Side-chain replacements in a minibinder against an integron gene cassette protein

The target is an integron gene cassette protein from Enterobacterales.

Target sequence: MKYSYRVTKYKNSDGSDDVHSAPGEWTSFFDVGDKVDINDYTEVENQYVDFVIKACSFFSVNECKLKDVEINSDVDYLNDQRVKVGLISEVVRNILREKAWCKLVSDSLEFHFGYDFYMYFLSREDPMRFFNELKSPLTVKKYVSPYL

Starting binder sequence: SERIIRQYRAVKEEMGAKGFEHYEIRKVLRLILKSPPSDENVEEILEIIRNGEADEETHERILAVLRAV

A model of the two together, with the target as the first chain:
Amino acid sequence: MKYSYRVTKYKNSDGSDDVHSAPGEWTSFFDVGDKVDINDYTEVENQYVDFVIKACSFFSVNECKLKDVEINSDVDYLNDQRVKVGLISEVVRNILREKAWCKLVSDSLEFHFGYDFYMYFLSREDPMRFFNELKSPLTVKKYVSPYL
Amino acid sequence: SERIIRQYRAVKEEMGAKGFEHYEIRKVLRLILKSPPSDENVEEILEIIRNGEADEETHERILAVLRAV
């Protein structure tokens, strides 16, 4: 992929391109009931799901393949499994909740995931028009995915 | 369970504060989630982190405790 970006909920920056959690800021589904309530958590999770769905729609991607699948909990995803974009929201939620880690791969887009709500968006074509149309509250910065 | 979540968060926080790399922490967290350790094993891991450096030797000692379960 020619274009690579990092997508996060974080706004904390010391004037650098690095964006990270503030002290005490929740970073995980496991912070629900402690640092964040379920409603505030779900609002942010929905922003990530919405980003993935809208990216796929904008670039005419109807299906993704799961790559580099690591199972952490009670999900049954397989490497090379195909998922239609109409059913992809549950997969993204399970990844963000760390039930599994994997890439979502197509010919024109990839999504890579770290823990702590770091998502990496990669595209074959210039995504700037998509970013301008998206109106997402998420922070999007040019960044090379560490999962290439 | 709440116990596994507290153990996960404690290990993640301690490894991060010590300066372990993201991939090193991710590997440890995967093992905790997939095969939850005992409280004794987690306390041993936390002591290894606190007393060690953020290096390969310490990382392998943490993994050894998790793999022995």

All structures and effects on binding described here are computed rather than measured.

1. For the K12N variant, predicted binding to the target deteriorates sharply relative to the starting design. Lys12, in the binder's first helix, rests against target Tyr115 and forms a salt bridge with target Asp116. With asparagine there, the binder cannot be placed reliably, plausibly because a short, neutral amide supplies neither the reach nor the charge of lysine. The starting design remains the incumbent.

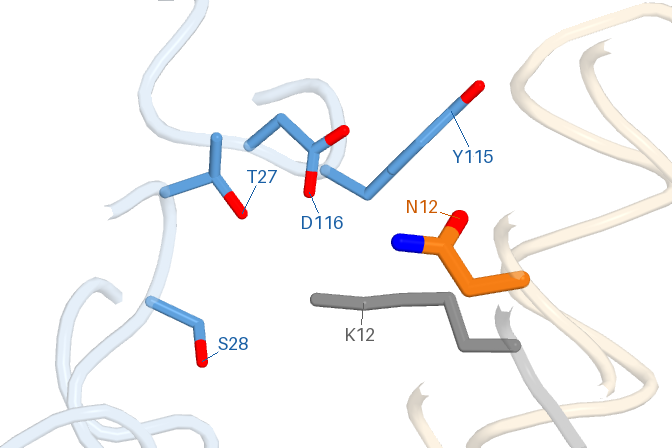
K12N beside target Thr27, Tyr115 and Asp116, with the old side chain gray, the new one orange and target residues blue. Throughout, dashed lines are the polar contacts of just the one model drawn; a bond that most other predictions lack is treated as absent in the text.

2. In essence, I5H leaves predicted binding where it was. Isoleucine and histidine at this first-helix position both lie against target Phe30, which suggests that the aromatic ring accepts more than one kind of neighbour. The replacement is not carried forward.

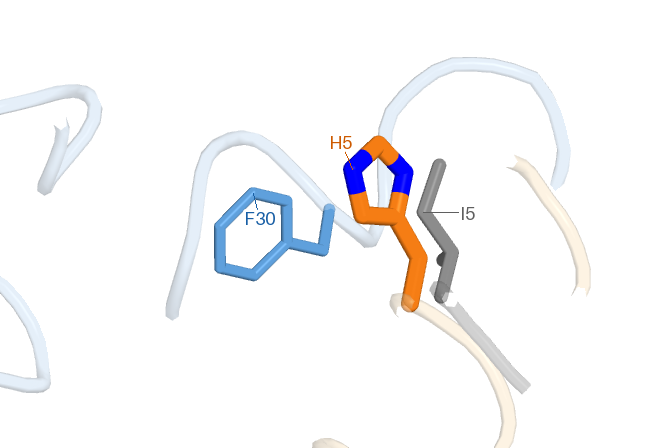
I5H next to target Phe30.

3. When introduced into this binder, K34Y greatly improves predicted binding. Lysine and tyrosine at this second-helix position both only graze target Ile71 and Asn72, so local contacts do not explain the gain. Elsewhere, binder Tyr23 now meets target Pro146 and Tyr147, and binder Arg26 meets target Gly114, perhaps through a small adjustment of the helix. This design becomes the incumbent.

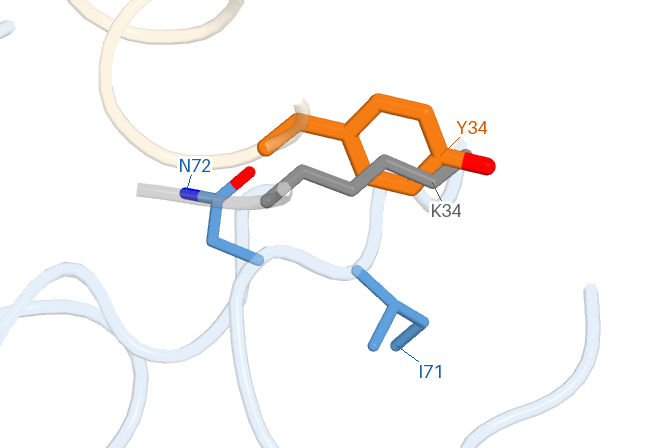
K34Y with target Ile71 and Asn72.

4. For the R30E variant, binding is expected to weaken severely. In the incumbent, binder Arg30 lies along target Glu70, pairs with its charge, and hydrogen bonds to target Asn72 and the backbone of Ile71. The variant yields no dependable model of the complex. A likely cause is that charge reversal turns attraction to Glu70 into repulsion, and Arg30 stays.

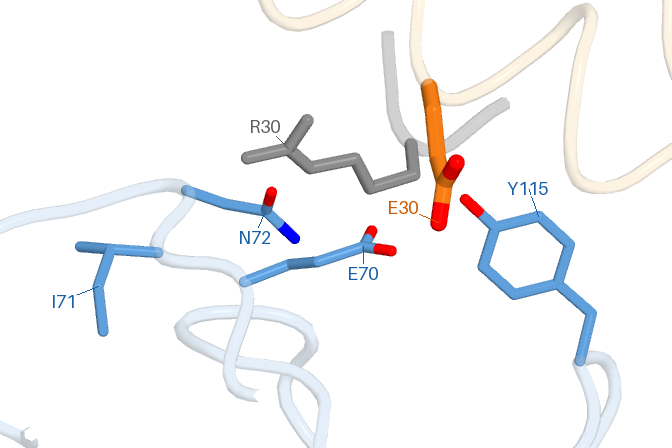
R30E among target Glu70, Ile71, Asn72 and Tyr115.

5. Taken together, Y8H/H22V/R26I pushes predicted binding far downward. Binder Tyr8 ordinarily contacts target Phe30 and hydrogen bonds to Glu98, while binder His22 touches target Tyr115 and Tyr118 and bonds to the Tyr115 backbone. Binder Arg26 pairs with target Glu70 and lies against Trp101, Gly114, Tyr115 and Tyr147. With all three side chains shortened, the binding mode becomes uncertain. No single replacement can be blamed, and none is kept.

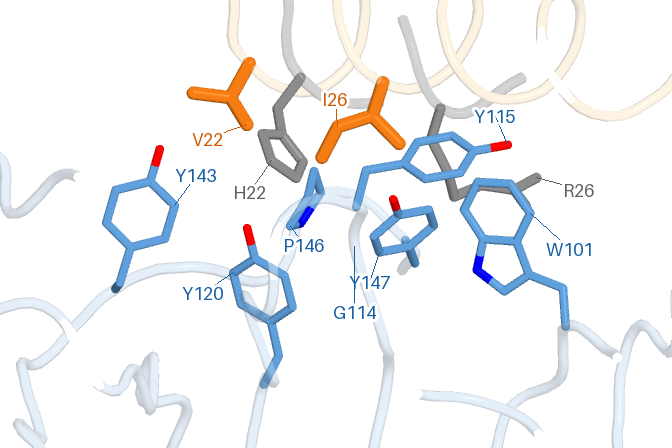
R26I and H22V near target Trp101, Gly114, Tyr115 and Tyr147.

6. When introduced into the incumbent, Y34W strongly impairs modelled binding. Binder Tyr34 only brushes target Ile71 and Asn72, whereas tryptophan settles against Ile71. Since the larger ring makes the closer contact yet fares worse, the contacts leave the loss unexplained. Tyr34 is retained.

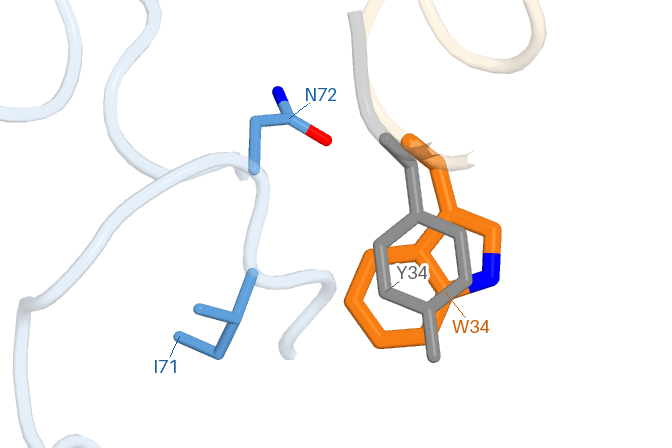
Y34W beside target Ile71 and Asn72.

7. For the I5K/R30F/Y34R variant, predicted binding improves. Binder Lys5 keeps the contact with target Phe30 and adds a hydrogen bond to its backbone. The binder's own new Phe30 exchanges the polar bonds of arginine for packing across target Glu70, Ile71, Asn72, Ala100 and Trp101, and binder Arg34 bonds to the Ile71 backbone and touches Asn72. Binder Lys27 gains a salt bridge to Glu70, while binder Tyr23 and Leu33 lose target Pro146 and Asn72, respectively. The gain belongs to the combination, which becomes the incumbent.

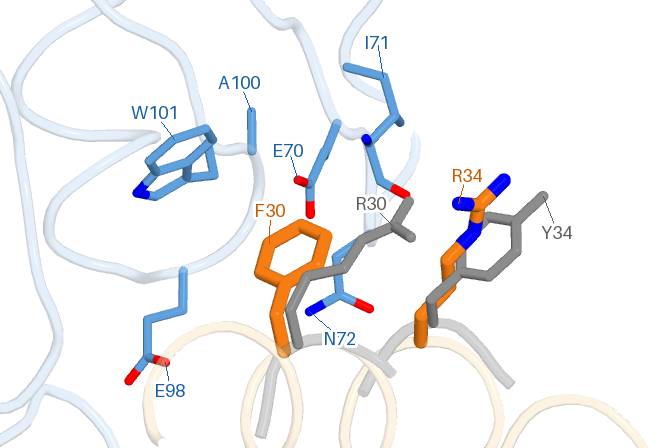
R30F and Y34R with target Glu70, Ile71, Asn72, Ala100 and Trp101.

8. On its own, the reversion F30R drives predicted binding steeply downward. Arginine recovers its salt bridge with target Glu70 but does not cover Ile71, Asn72, Ala100 and Trp101 as the ring does. Binder Lys27 loses its pairing with Glu70, binder Arg26 loses target Gly114, and binder Leu33 trades target Glu98 for Asn72. Phenylalanine is kept, and its advantage appears to lie in filling this patch while leaving Glu70 available to Lys27.

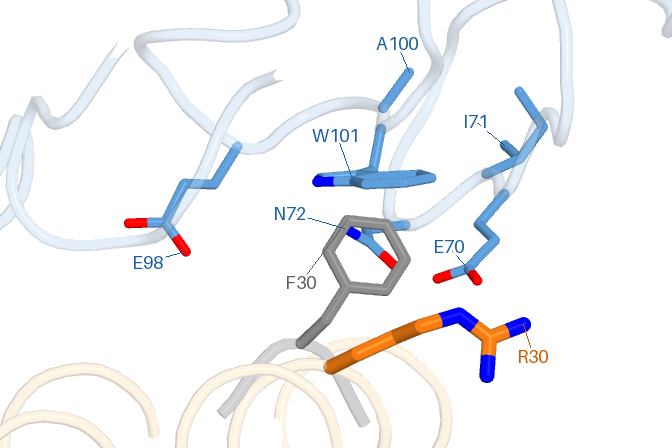
F30R among target Glu70, Ile71, Asn72, Ala100 and Trp101.

9. When introduced together, R9D/R26M/K27H severely impairs predicted binding. In the incumbent, binder Arg9 forms salt bridges with target Asp31 and Asp34, and binder Arg26 and Lys27 both pair with target Glu70. The variant has no well-defined position on the target and is set aside. Removing or reversing positive charges opposite acidic residues is a reasonable explanation, although the individual effects cannot be separated.

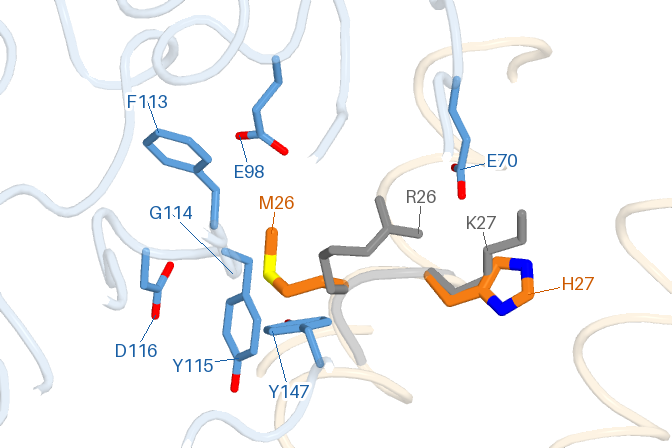
R26M and K27H, laid onto the incumbent's pose, near target Glu70, Gly114, Tyr115 and Tyr147.

10. For the R26H variant, computed binding deteriorates markedly. Histidine preserves contact with target Trp101, Gly114, Tyr115 and Tyr147, and even hydrogen bonds to Tyr147, but forfeits the salt bridge to target Glu70. Binder Lys27 also loses Glu70, which pairs with binder Arg34 instead. Packing alone therefore seems insufficient here without the length and charge of arginine, and Arg26 stays.

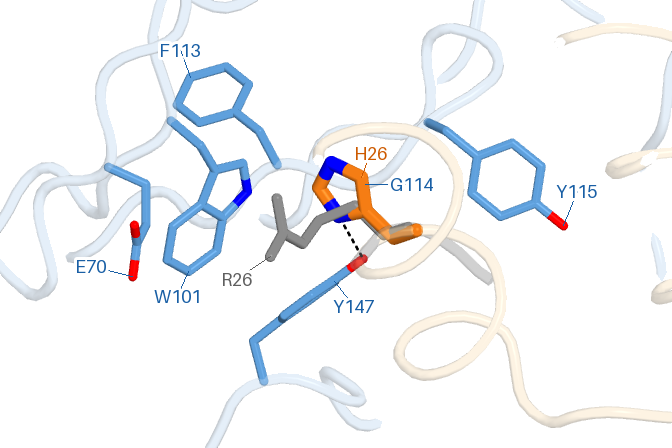
R26H with target Glu70, Trp101, Gly114, Tyr115 and Tyr147.

11. Put simply, L29E sends predicted binding far lower. Leu29, in the binder's second helix, sits against target Tyr115, and the glutamate variant cannot be positioned with any certainty. A carboxylate would presumably have to shed water beside the aromatic ring with little in return. The incumbent is unchanged.

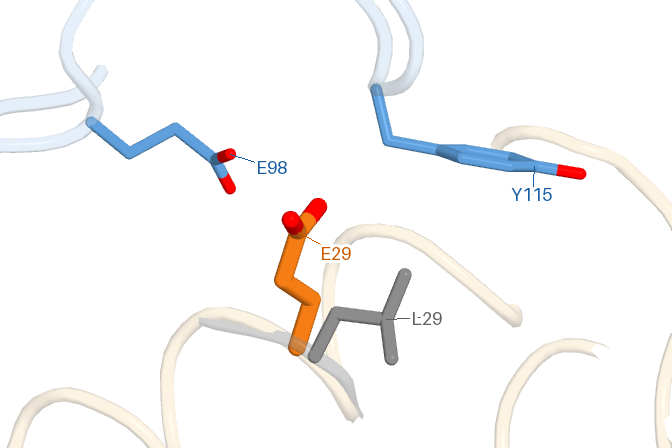
L29E, superimposed on the incumbent's pose, beside target Glu98 and Tyr115.

12. When introduced into this binder, R9M/K12R/F30N is predicted to impair binding greatly. Binder Met9 merely skims target Phe30 and Asp31, where arginine paired with Asp31 and Asp34. Binder Arg12 keeps the hydrogen bond to target Thr27 and the contact with Tyr115, but loses Asp116 despite its conserved charge. Binder Asn30 offers a hydrogen bond to target Glu70 in place of broad packing. The binder also loses its Lys27 salt bridge, and its Leu33 replaces Arg34 against target Asn72. Any of these changes may contribute, and the design is dropped.

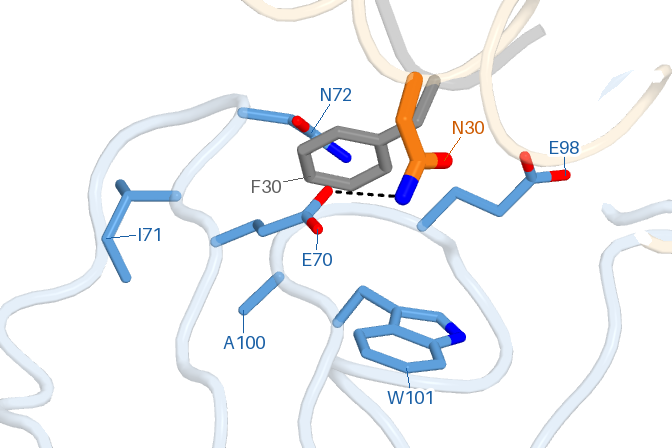
F30N near target Glu70, Ile71, Asn72, Ala100 and Trp101.

13. For the F30E variant, predicted binding falls substantially. The binder shifts, and its Glu30 lies at a different site, hydrogen bonding to target Tyr120 and Tyr143 and touching Tyr143 and Pro146. Binder Tyr8, Arg9 and His22 lose contacts with target Glu98, Asp34 and Tyr115, respectively. As with R30E, an acid seems poorly suited to the surroundings of target Glu70, and the binder keeps Phe30.

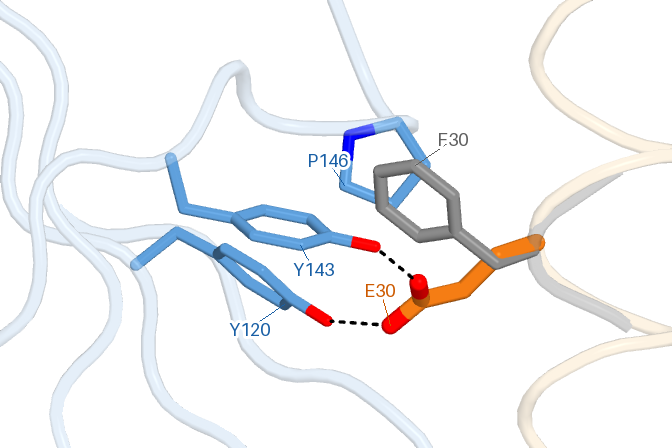
F30E with target Tyr120, Tyr143 and Pro146, the old binder laid onto the new pose.

14. As a set, K5F/K12L/R26I pushes expected binding sharply downward. Hydrophobic side chains displace binder Lys5, which bonds to the backbone of target Phe30, binder Lys12, which engages target Thr27 and Asp116, and binder Arg26, which pairs with target Glu70. No trustworthy arrangement of the complex emerges, and the incumbent stands. The result agrees with the single replacements at positions 12 and 26 but says little about K5F itself.

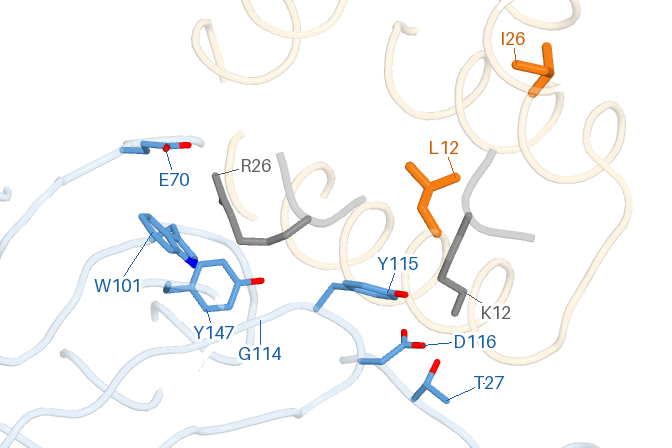
R26I and K12L, laid onto the incumbent's pose, among target Thr27, Glu70, Trp101, Tyr115 and Asp116.

15. When introduced into the incumbent, R34K has essentially no effect on predicted binding. Lysine keeps the contact with target Asn72 but lacks arginine's hydrogen bond to the backbone of target Ile71, which implies that this bond contributes little. Arg34 remains in place.

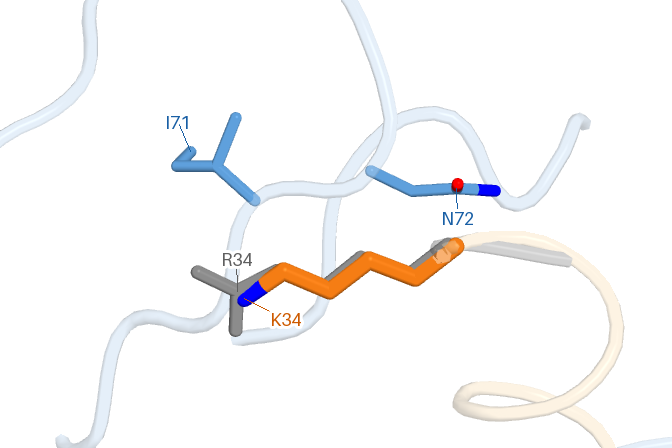
R34K next to target Ile71 and Asn72.

16. For the H22F variant, modelled binding deteriorates severely. Binder His22 nestles among target Tyr115, Tyr118 and Tyr147 and hydrogen bonds to the Tyr115 backbone, whereas the variant's placement is unresolved. Although the surroundings are aromatic, phenylalanine is larger and cannot make that bond, and either difference could account for the loss. His22 is retained.

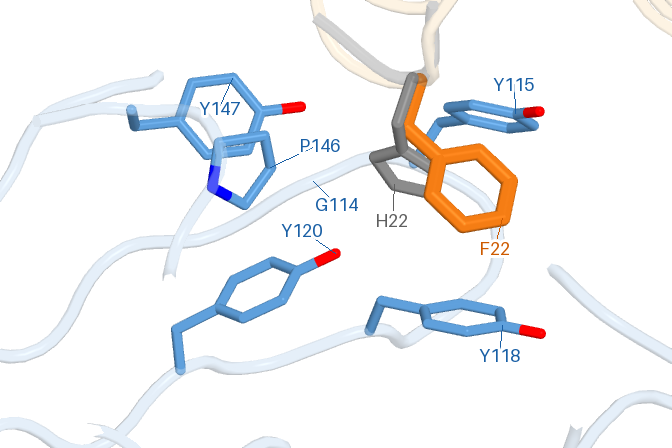
H22F, superimposed on the incumbent's pose, with target Tyr115, Tyr118 and Tyr147.

17. On its own, the reversion K5I pushes predicted binding upward. Isoleucine gives up the hydrogen bond to the backbone of target Phe30 but still rests against that residue. Given that histidine earlier matched isoleucine, a largely uncharged side chain may suit this spot better than a flexible, charged lysine. This design becomes the incumbent.

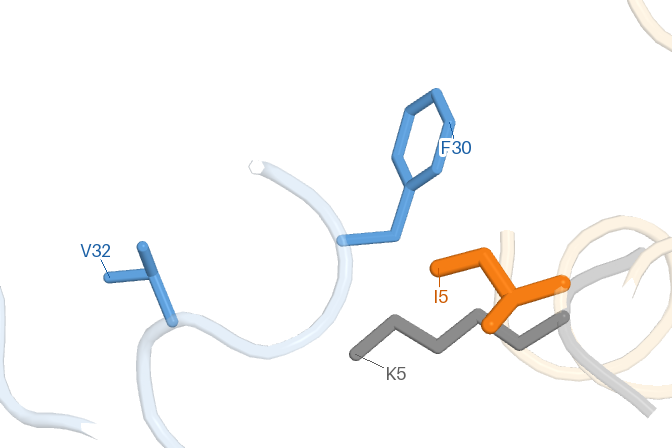
K5I beside target Phe30 and Val32.

18. When introduced together, H22W/K27R/L33Y greatly impairs computed binding. The replacements enlarge binder His22 among the target tyrosines, binder Lys27 opposite target Glu70, and binder Leu33 against target Phe30 and Glu98. The complex can no longer be modelled reliably. Crowding is a possible cause, but it cannot be traced to one position, and none of the replacements is adopted.

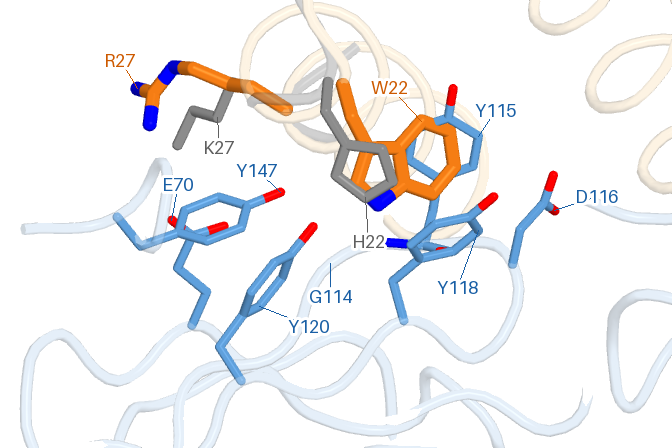
H22W and K27R, laid onto the incumbent's pose, near target Glu70, Tyr115, Tyr118 and Tyr147.

19. For the L29D variant, binding is predicted to deteriorate steeply. Binder Leu29 supplies a nonpolar surface for target Tyr115, and with aspartate the binder finds no convincing placement. Acids of both lengths thus fare poorly, which suggests that the trouble lies in putting a charge at a hydrophobic contact. The incumbent keeps Leu29.

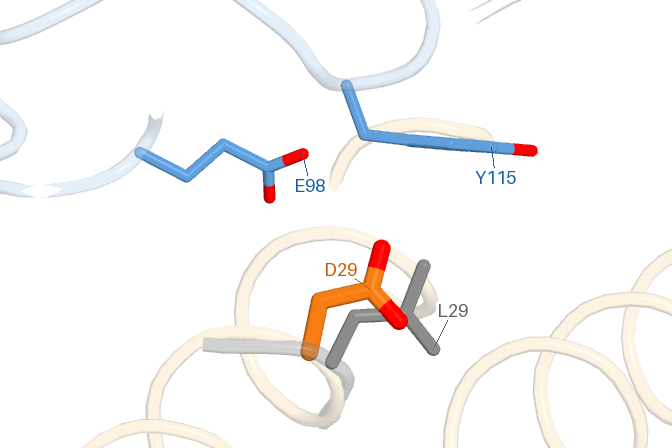
L29D, superimposed on the incumbent's pose, with target Glu98 and Tyr115.

The best design overall is design 17, which differs from the start by R30F/K34R. It is predicted to bind far better than the starting design, and its interface is modelled with confidence.

Final binder sequence: SERIIRQYRAVKEEMGAKGFEHYEIRKVLFLILRSPPSDENVEEILEIIRNGEADEETHERILAVLRAV

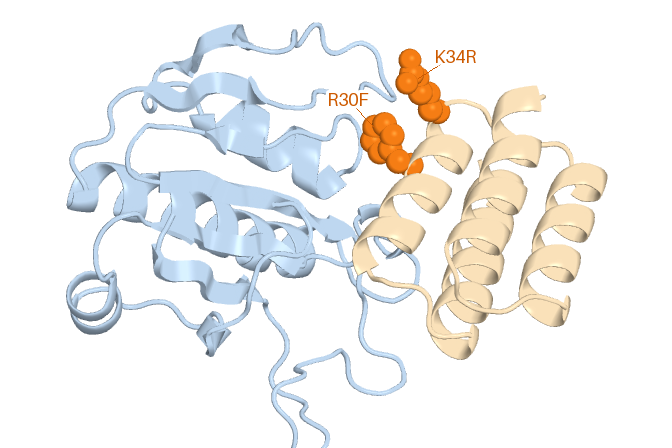
The whole final complex, with the target pale blue, the binder pale orange and the side chains that differ from the start as orange spheres.

The predictions favor a binder that meets the target's acidic residues with long, positively charged side chains: Lys12 for target Asp116, Arg26 and Lys27 for target Glu70, and Arg9 for target Asp31 and Asp34. Single replacements support Lys12 and Arg26, whereas the case for Arg9 and Lys27 rests on contacts and combined replacements. Around target Tyr115, they favor a hydrogen-bonding histidine at binder position 22 and a nonpolar leucine at 29, with binder Ile25 alongside.

At binder position 30, the preferred residue is a phenylalanine that spans the target loops bearing Glu70 and Trp101. Binder Ile5, Tyr8 and Leu33 cover the target's Phe30, with histidine tolerated at position 5 and lysine less suitable. Once the binder carries its own Phe30, arginine and lysine serve about equally at position 34. The changes to avoid, by these predictions, are acids at binder positions 29 and 30, shorter neutral residues at 12 and 26, phenylalanine at 22, and tryptophan in place of tyrosine at 34.